User: What surface does this minibinder cover on its target, Smad nuclear-interacting protein 1 from Ogataea?

Target: MANPPIKPIPVVMEPSGYLTKMLKSSQGTDYVPPTDAAAPTSESHTRFYLYKFDESSPNGQKIPLINSKSYYTIGKDPQTNDIVVADELVSANHAVLQFRSKNSEITAYIIDLDSTNGTFIKDHELPPNRYVEVLHKDVLRFGDPESQTEFVFIRD

Starting binder: MSPEAILRRMLRRFRRMPRAERRAQAPYVMRYIQEHGLSPTPEEFEEVAMFLPAPDDDDGGYYYPYPRALLAA

In silico complex, binder last:
């Protein structure tokens, strides 16, 4: 038996909210945070950091995440991103680290903006355009699951 | 070749595709699974389903079921 042909999906009207998020992300329009977006504050008992490790910073560069922002953009383009990852496999506007208030608790999420080469927790590829909770000590990589540039998320 | 064997071949090829192609092919792989009543493992299912369109008005509270406990060893 030959391999079955892969049949095209019937044309359907796409969900309006999901389509809007996809089109904005894929076309490089401004990221729209979720309705429950919330910034960590200096009054919180919980501190959030990223530690960036690469060839120039083998001991880790601390990036505090406590300056009244609910989200941080991540990508190759230094003009449009808060956190710049200068790697040819990284998209210009690759991902967003988003803080959200869930049950009165500030929790961190990563969302891949339908990047060309993907976003990874350790070596595990994340779905496009979906918020994924980021846990203490998760290792984030962008564009390559074996990238020498990695970010360790700390919730202290 | 059985549908189960064909699915395994499809998944092997799927895993080697670039991300953009995997996104394009995911609906067809899922349709094949459904049409033939196949039972992939949860991991096999998720590696394809992760590329399917989200439900309407999904605000992205998606739990990604990757097994962090298995990675902590």
């Amino acid at each position: 038996m030959a391999n079955p042909p892969i049949k095209p999906i019937p044309v359907v009207m796409e969900p309006s909210g999901y389509l809007t998020k996809m089109l904005k992300s894929s076309q490089g329009t401004d990221y729209v945070p979720p309705t429950d977006a919330a910034a960590p504050t200096s009054e919180s008992h919980t501190r959030f950091y990223l530690y960036k490790f690469d060839e120039s910073s083998p001991n880790g560069q601390k990036i505090p995440l406590i300056n009244s922002k609910s989200y941080y953009t991540i990508g190759k383009d230094p003009q449009t991103n808060d956190i710049v990852v200068a790697d040819e496999l990284v998209s210009a506007n690759h991902a967003v680290l988003q803080f959200r208030s869930k049950n009165s608790e500030i929790t961190a999420y990563i969302i891949d903006l339908d990047s060309t080469n993907g976003t990874f927790i350790k070596d595990h590829e994340l779905p496009p355009n979906r918020y994924v909770e980021v846990l203490h000590k998760d290792v984030l990589r962008f564009g390559d699951p074996e990238s020498q540039t990695e970010f360790v998320f700390i919730r202290d | 070749m059985s549908p189960e064997a064909i699915l395994r071949r499809m998944l092997r090829r799927f895993r080697r595709m670039p991300r953009a192609e995997r996104r394009a092919q995911a609906p067809y792989v899922m349709r094949y699974i459904q049409e033939h009543g196949l039972s992939p493992t949860p991991e096999e299912f998720e590696e394809v389903a992760m590329f399917l369109p989200a439900p309407d008005d999904d605000d992205g509270g998606y739990y990604y079921p990757y097994p962090r406990a298995l990675l902590a060893a």

Advisor: It covers a run of loops and neighboring strands, where acidic, basic and nonpolar side chains lie close together. All structures and binding effects here are computed, not measured.

User: What does R22D+Y28F do to the binder?

Advisor: This mutant is predicted to bind more weakly than the parent, the best design so far. Binder R22, in helix 2, forms a salt bridge with target E125, which aspartate would probably repel. Y28 has no stable contact. The mutant cannot be placed reliably, and the two swaps' effects cannot be separated.

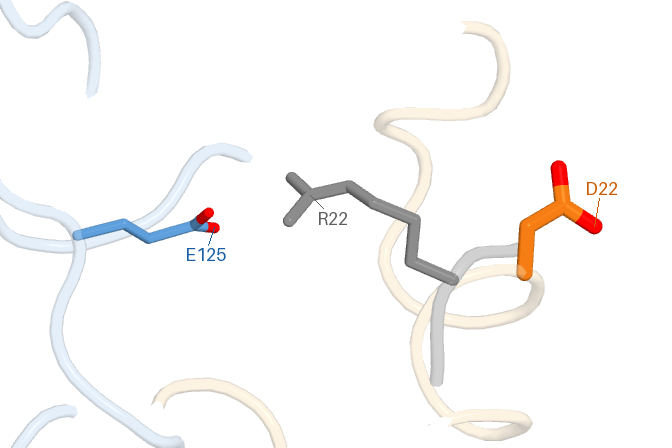
R22D overlaid on the parent's pose near target E125, with the old side chain gray, the new one orange and target residues blue. Only one of the repeated predictions is pictured each time, with dashes for its possible hydrogen bonds; only those that persist from model to model count as bonds in the text.

User: And R68S?

Advisor: Predicted affinity holds steady. In helix 4, R68 pairs with target D138, touches L135 and hydrogen-bonds to the E133 backbone. Serine keeps none of this, but the binder shifts and its Y64 reaches target I121. The arginine appears dispensable.

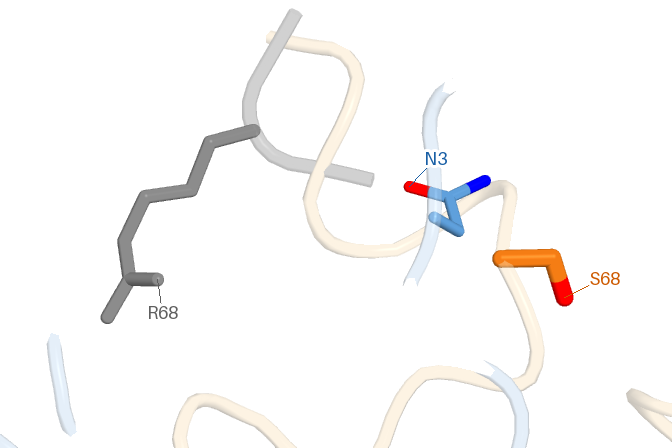
R68S with target N3, the old binder overlaid on the new pose.

User: What about R31H+P55S?

Advisor: No real change is predicted. Binder position 31, in helix 2, has no lasting contact with either side chain. In the long loop, P55 only grazes target P15, so serine gives up little.

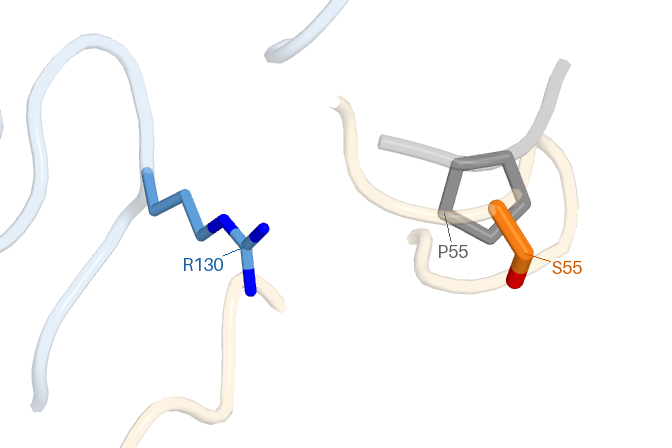
P55S with target R130.

User: How does A54R fare?

Advisor: It is expected to bind about as well as the parent. Both side chains at this loop position rest against target R130. Arginine brings like charges together, yet shows no clear cost.

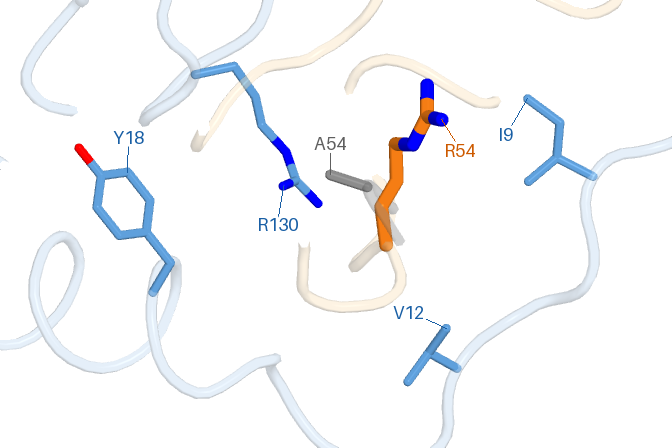
A54R with target I9, V12, Y18 and R130.

User: What happens with F51H?

Advisor: Predicted affinity falls. F51, in binder helix 3, lies against target P128. No trustworthy pose emerges for the mutant, but a smaller, more polar ring may cover proline's nonpolar surface less well.

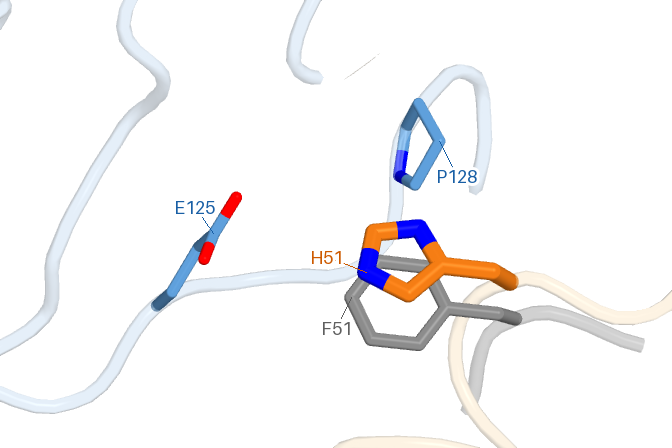
F51H with target E125 and P128.

User: And its neighbor, M50Q?

Advisor: That brings a large predicted loss. Binder M50 stretches across target E125, L126 and P127. Glutamine has similar length, so its polar amide is the likely problem, though the mutant's placement is uncertain.

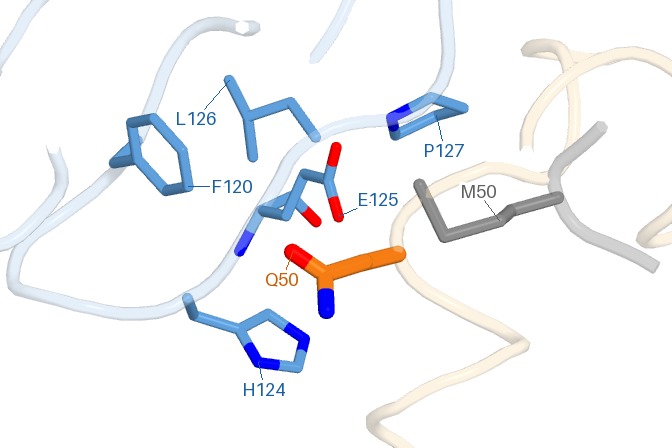
M50Q overlaid on the parent's pose, with target F120 and H124 through P127.

User: What does P55N do?

Advisor: Predicted binding is essentially unchanged. Like serine, asparagine finds no steady partner, suggesting that this loop position matters little.

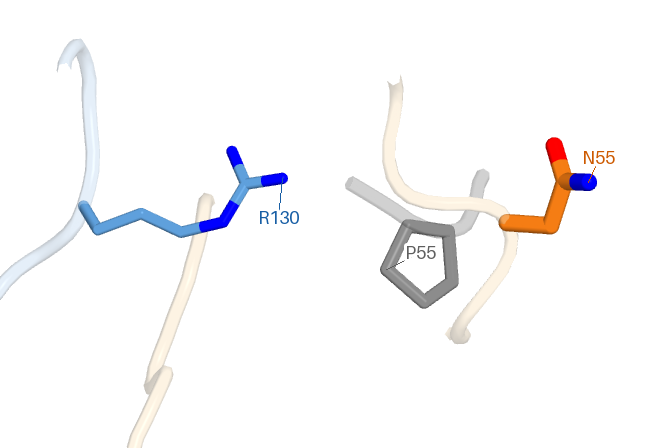
P55N with target R130.

User: What about E47A?

Advisor: It is predicted to bind more tightly and becomes the parent. Neither side chain at this helix 3 position holds a target contact. The binder shifts: its F45 meets target I9, while its R23 leaves P128 and its M50 leaves L126. These contacts do not clearly explain the result, though alanine may favor the helix or remove a charge unwelcome near an acidic surface.

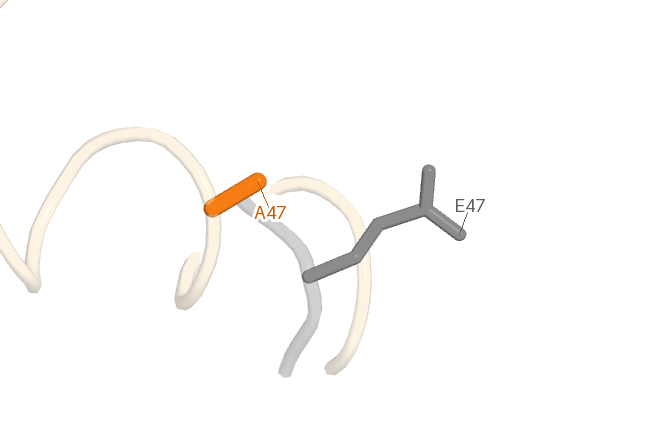
E47A, with no target residue close enough to draw.

User: How does E43Q+Y66F compare?

Advisor: Predicted affinity stays level, so neither swap is kept. Binder position 43, in helix 3, remains without a stable contact. In the loop, Y66 touches target H124, and phenylalanine adds L126 and V132. However, binder L52 loses its backbone hydrogen bond to target R130, perhaps offsetting the extra contact.

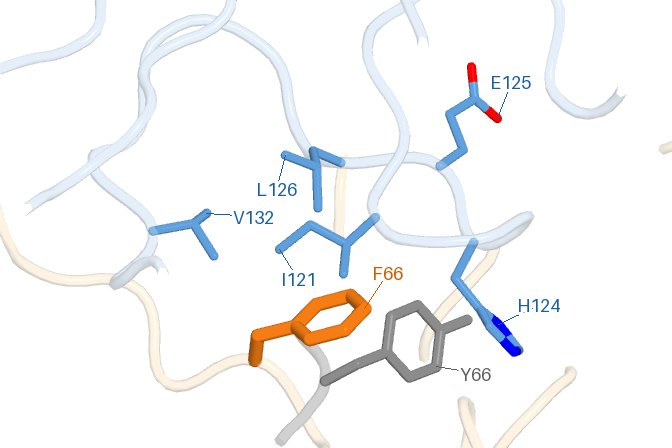
Y66F with target I121, H124, E125, L126 and V132, the old binder overlaid on the new pose.

User: And R22H?

Advisor: Predicted affinity falls sharply. Histidine is shorter than arginine and mostly neutral, so it probably cannot maintain the salt bridge to target E125. The pose is unresolved, but this lone swap points to the arginine's importance.

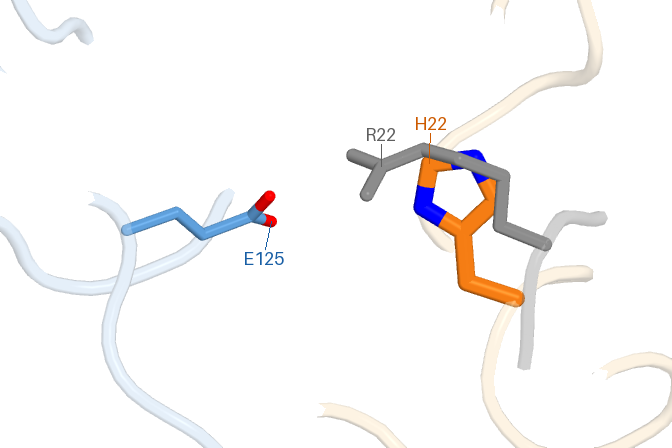
R22H overlaid on the parent's pose, with target E125.

User: What comes of F51V+Y63W?

Advisor: The mutant is expected to be a much weaker binder, with no dependable pose. Valine may be too short to cover target P128, consistent with F51H in suggesting a need for a large nonpolar side chain. Binder Y63, in the loop, only brushes target Y131, but bulkier tryptophan could share the blame.

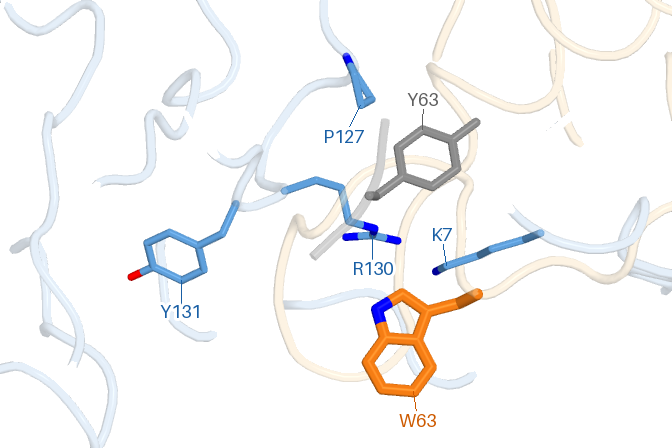
Y63W overlaid on the parent's pose, with target K7, P127, R130 and Y131.

User: What about D58E+Y62D?

Advisor: These loop swaps give a predicted gain, and both pass into the parent. Binder position 58 has no steady contact before or after. Y62 touches target V132, whereas D62 forms a salt bridge with R100 and a backbone-to-backbone hydrogen bond with Y131. The backbones of binder G61 and Y63 also bond to target R130, while L52 lets go. The new charge pair is a plausible cause, although neither swap is tested alone.

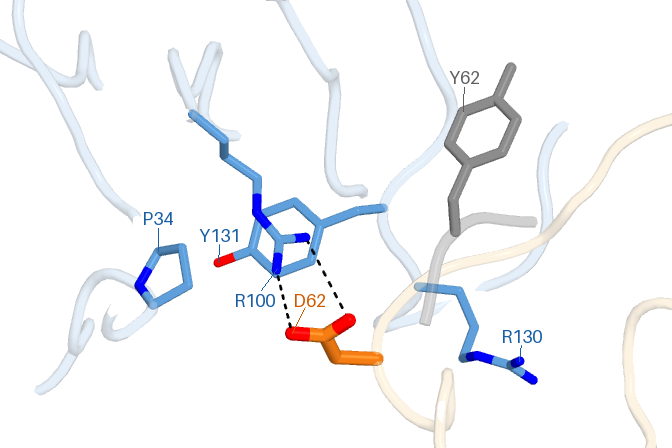
Y62D with target P34, R100, R130 and Y131, the old binder overlaid on the new pose.

User: How does Y64W do?

Advisor: It is predicted to bind more weakly. Binder Y64 sits against target P127 and R130, its backbone bonded to that of Y131. Tryptophan keeps all this and adds V132, so its own contacts do not explain the loss. The larger ring may displace the binder, whose L71 leaves target I121 and bonds to H124.

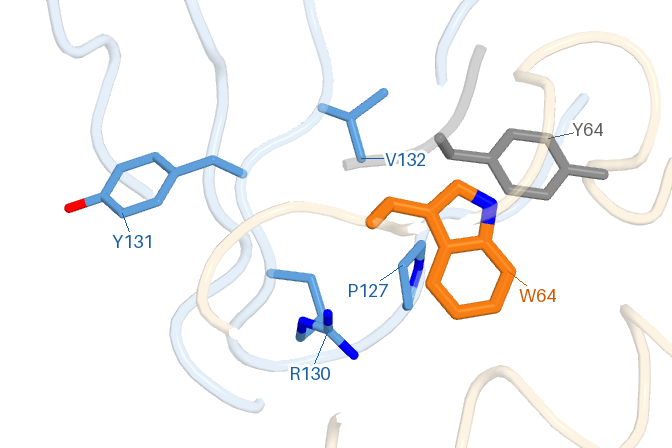
Y64W with target P127, R130, Y131 and V132.

User: And M50Y?

Advisor: The predicted loss is large, and the binder's position becomes uncertain. A rigid, hydroxyl-bearing ring may not fit along target E125 through P127. Together with M50Q, this suggests a preference for a flexible, nonpolar side chain.

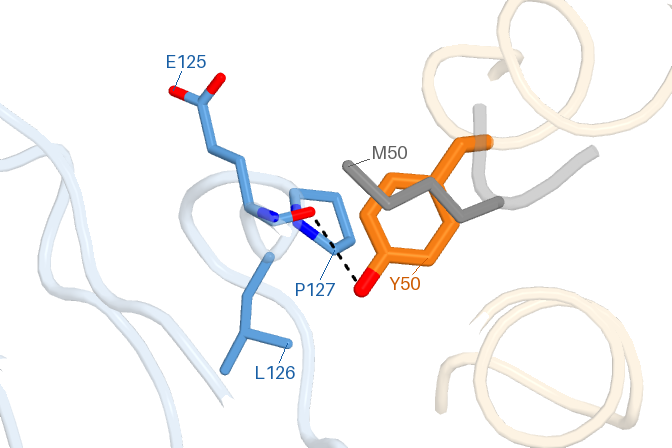
M50Y with target E125, L126 and P127.

User: What does R68M do?

Advisor: Predicted affinity rises, making this the parent. Methionine gives up arginine's contacts with target E133, L135 and D138 and makes no steady ones itself. As the binder shifts, its E46 hydrogen-bonds to target H124 and its Y63 to R100. The benefit is probably indirect. Losing arginine may not suffice, since R68S is neutral, albeit in an earlier parent.

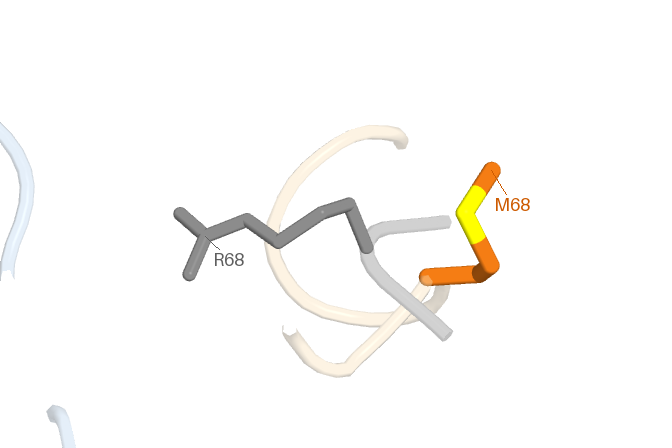
R68M, the old binder overlaid on the new pose, with no target residue close enough to draw.

User: What about E46Y?

Advisor: This mutant is predicted to bind far more weakly. In helix 3, E46 hydrogen-bonds to target H124, whereas tyrosine bonds to the E125 backbone. Binder Y63 also loses its hold on target R100 and its backbone bond to R130. The bulky ring may push the binder out of register.

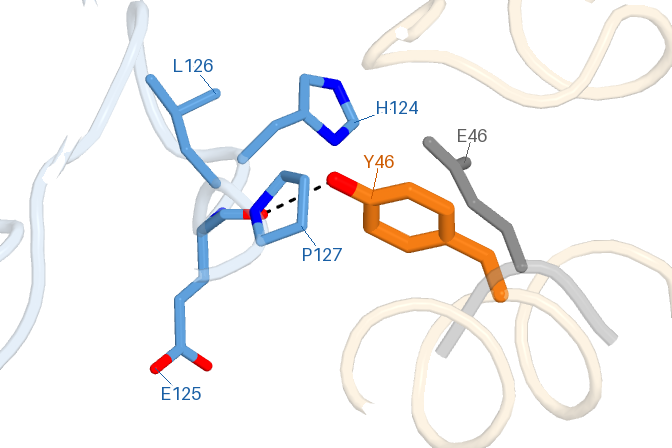
E46Y with target H124, E125, L126 and P127.

User: Which design is best overall?

Advisor: The one carrying E47A+D58E+Y62D+R68M, which has a confidently modelled interface and is predicted to bind much more tightly than the start.

Its sequence: MSPEAILRRMLRRFRRMPRAERRAQAPYVMRYIQEHGLSPTPEEFEAVAMFLPAPDDEDGGDYYPYPMALLAA

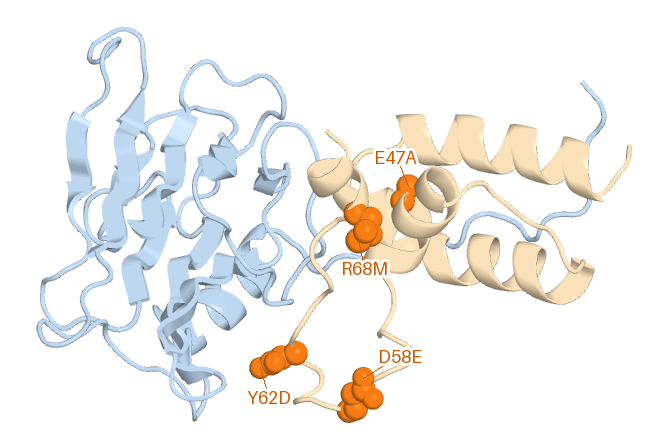
The whole final complex, target pale blue and binder pale orange, with side chains that differ from the start as orange spheres.

User: So what does this target want from a binder?

Advisor: The predictions favor arginines facing its acidic patch: binder R22 against target E125, alongside the untested R19 against D112 and E125 and R23 against D114. They favor flexible, nonpolar M50 along target E125 through P127, and large, nonpolar F51 on P128.

Binder E46 suits target H124. In the loop, the favored arrangement pairs acidic D62 with target R100 and bonds the backbone at positions 62 through 64 to target R130 and Y131. Away from direct contact, alanine at binder position 47 and methionine at 68 are preferred.

The predictions argue against removing the positive charge at binder position 22, making 50 or 51 more polar, and putting bulkier rings at 46, 50 or 64.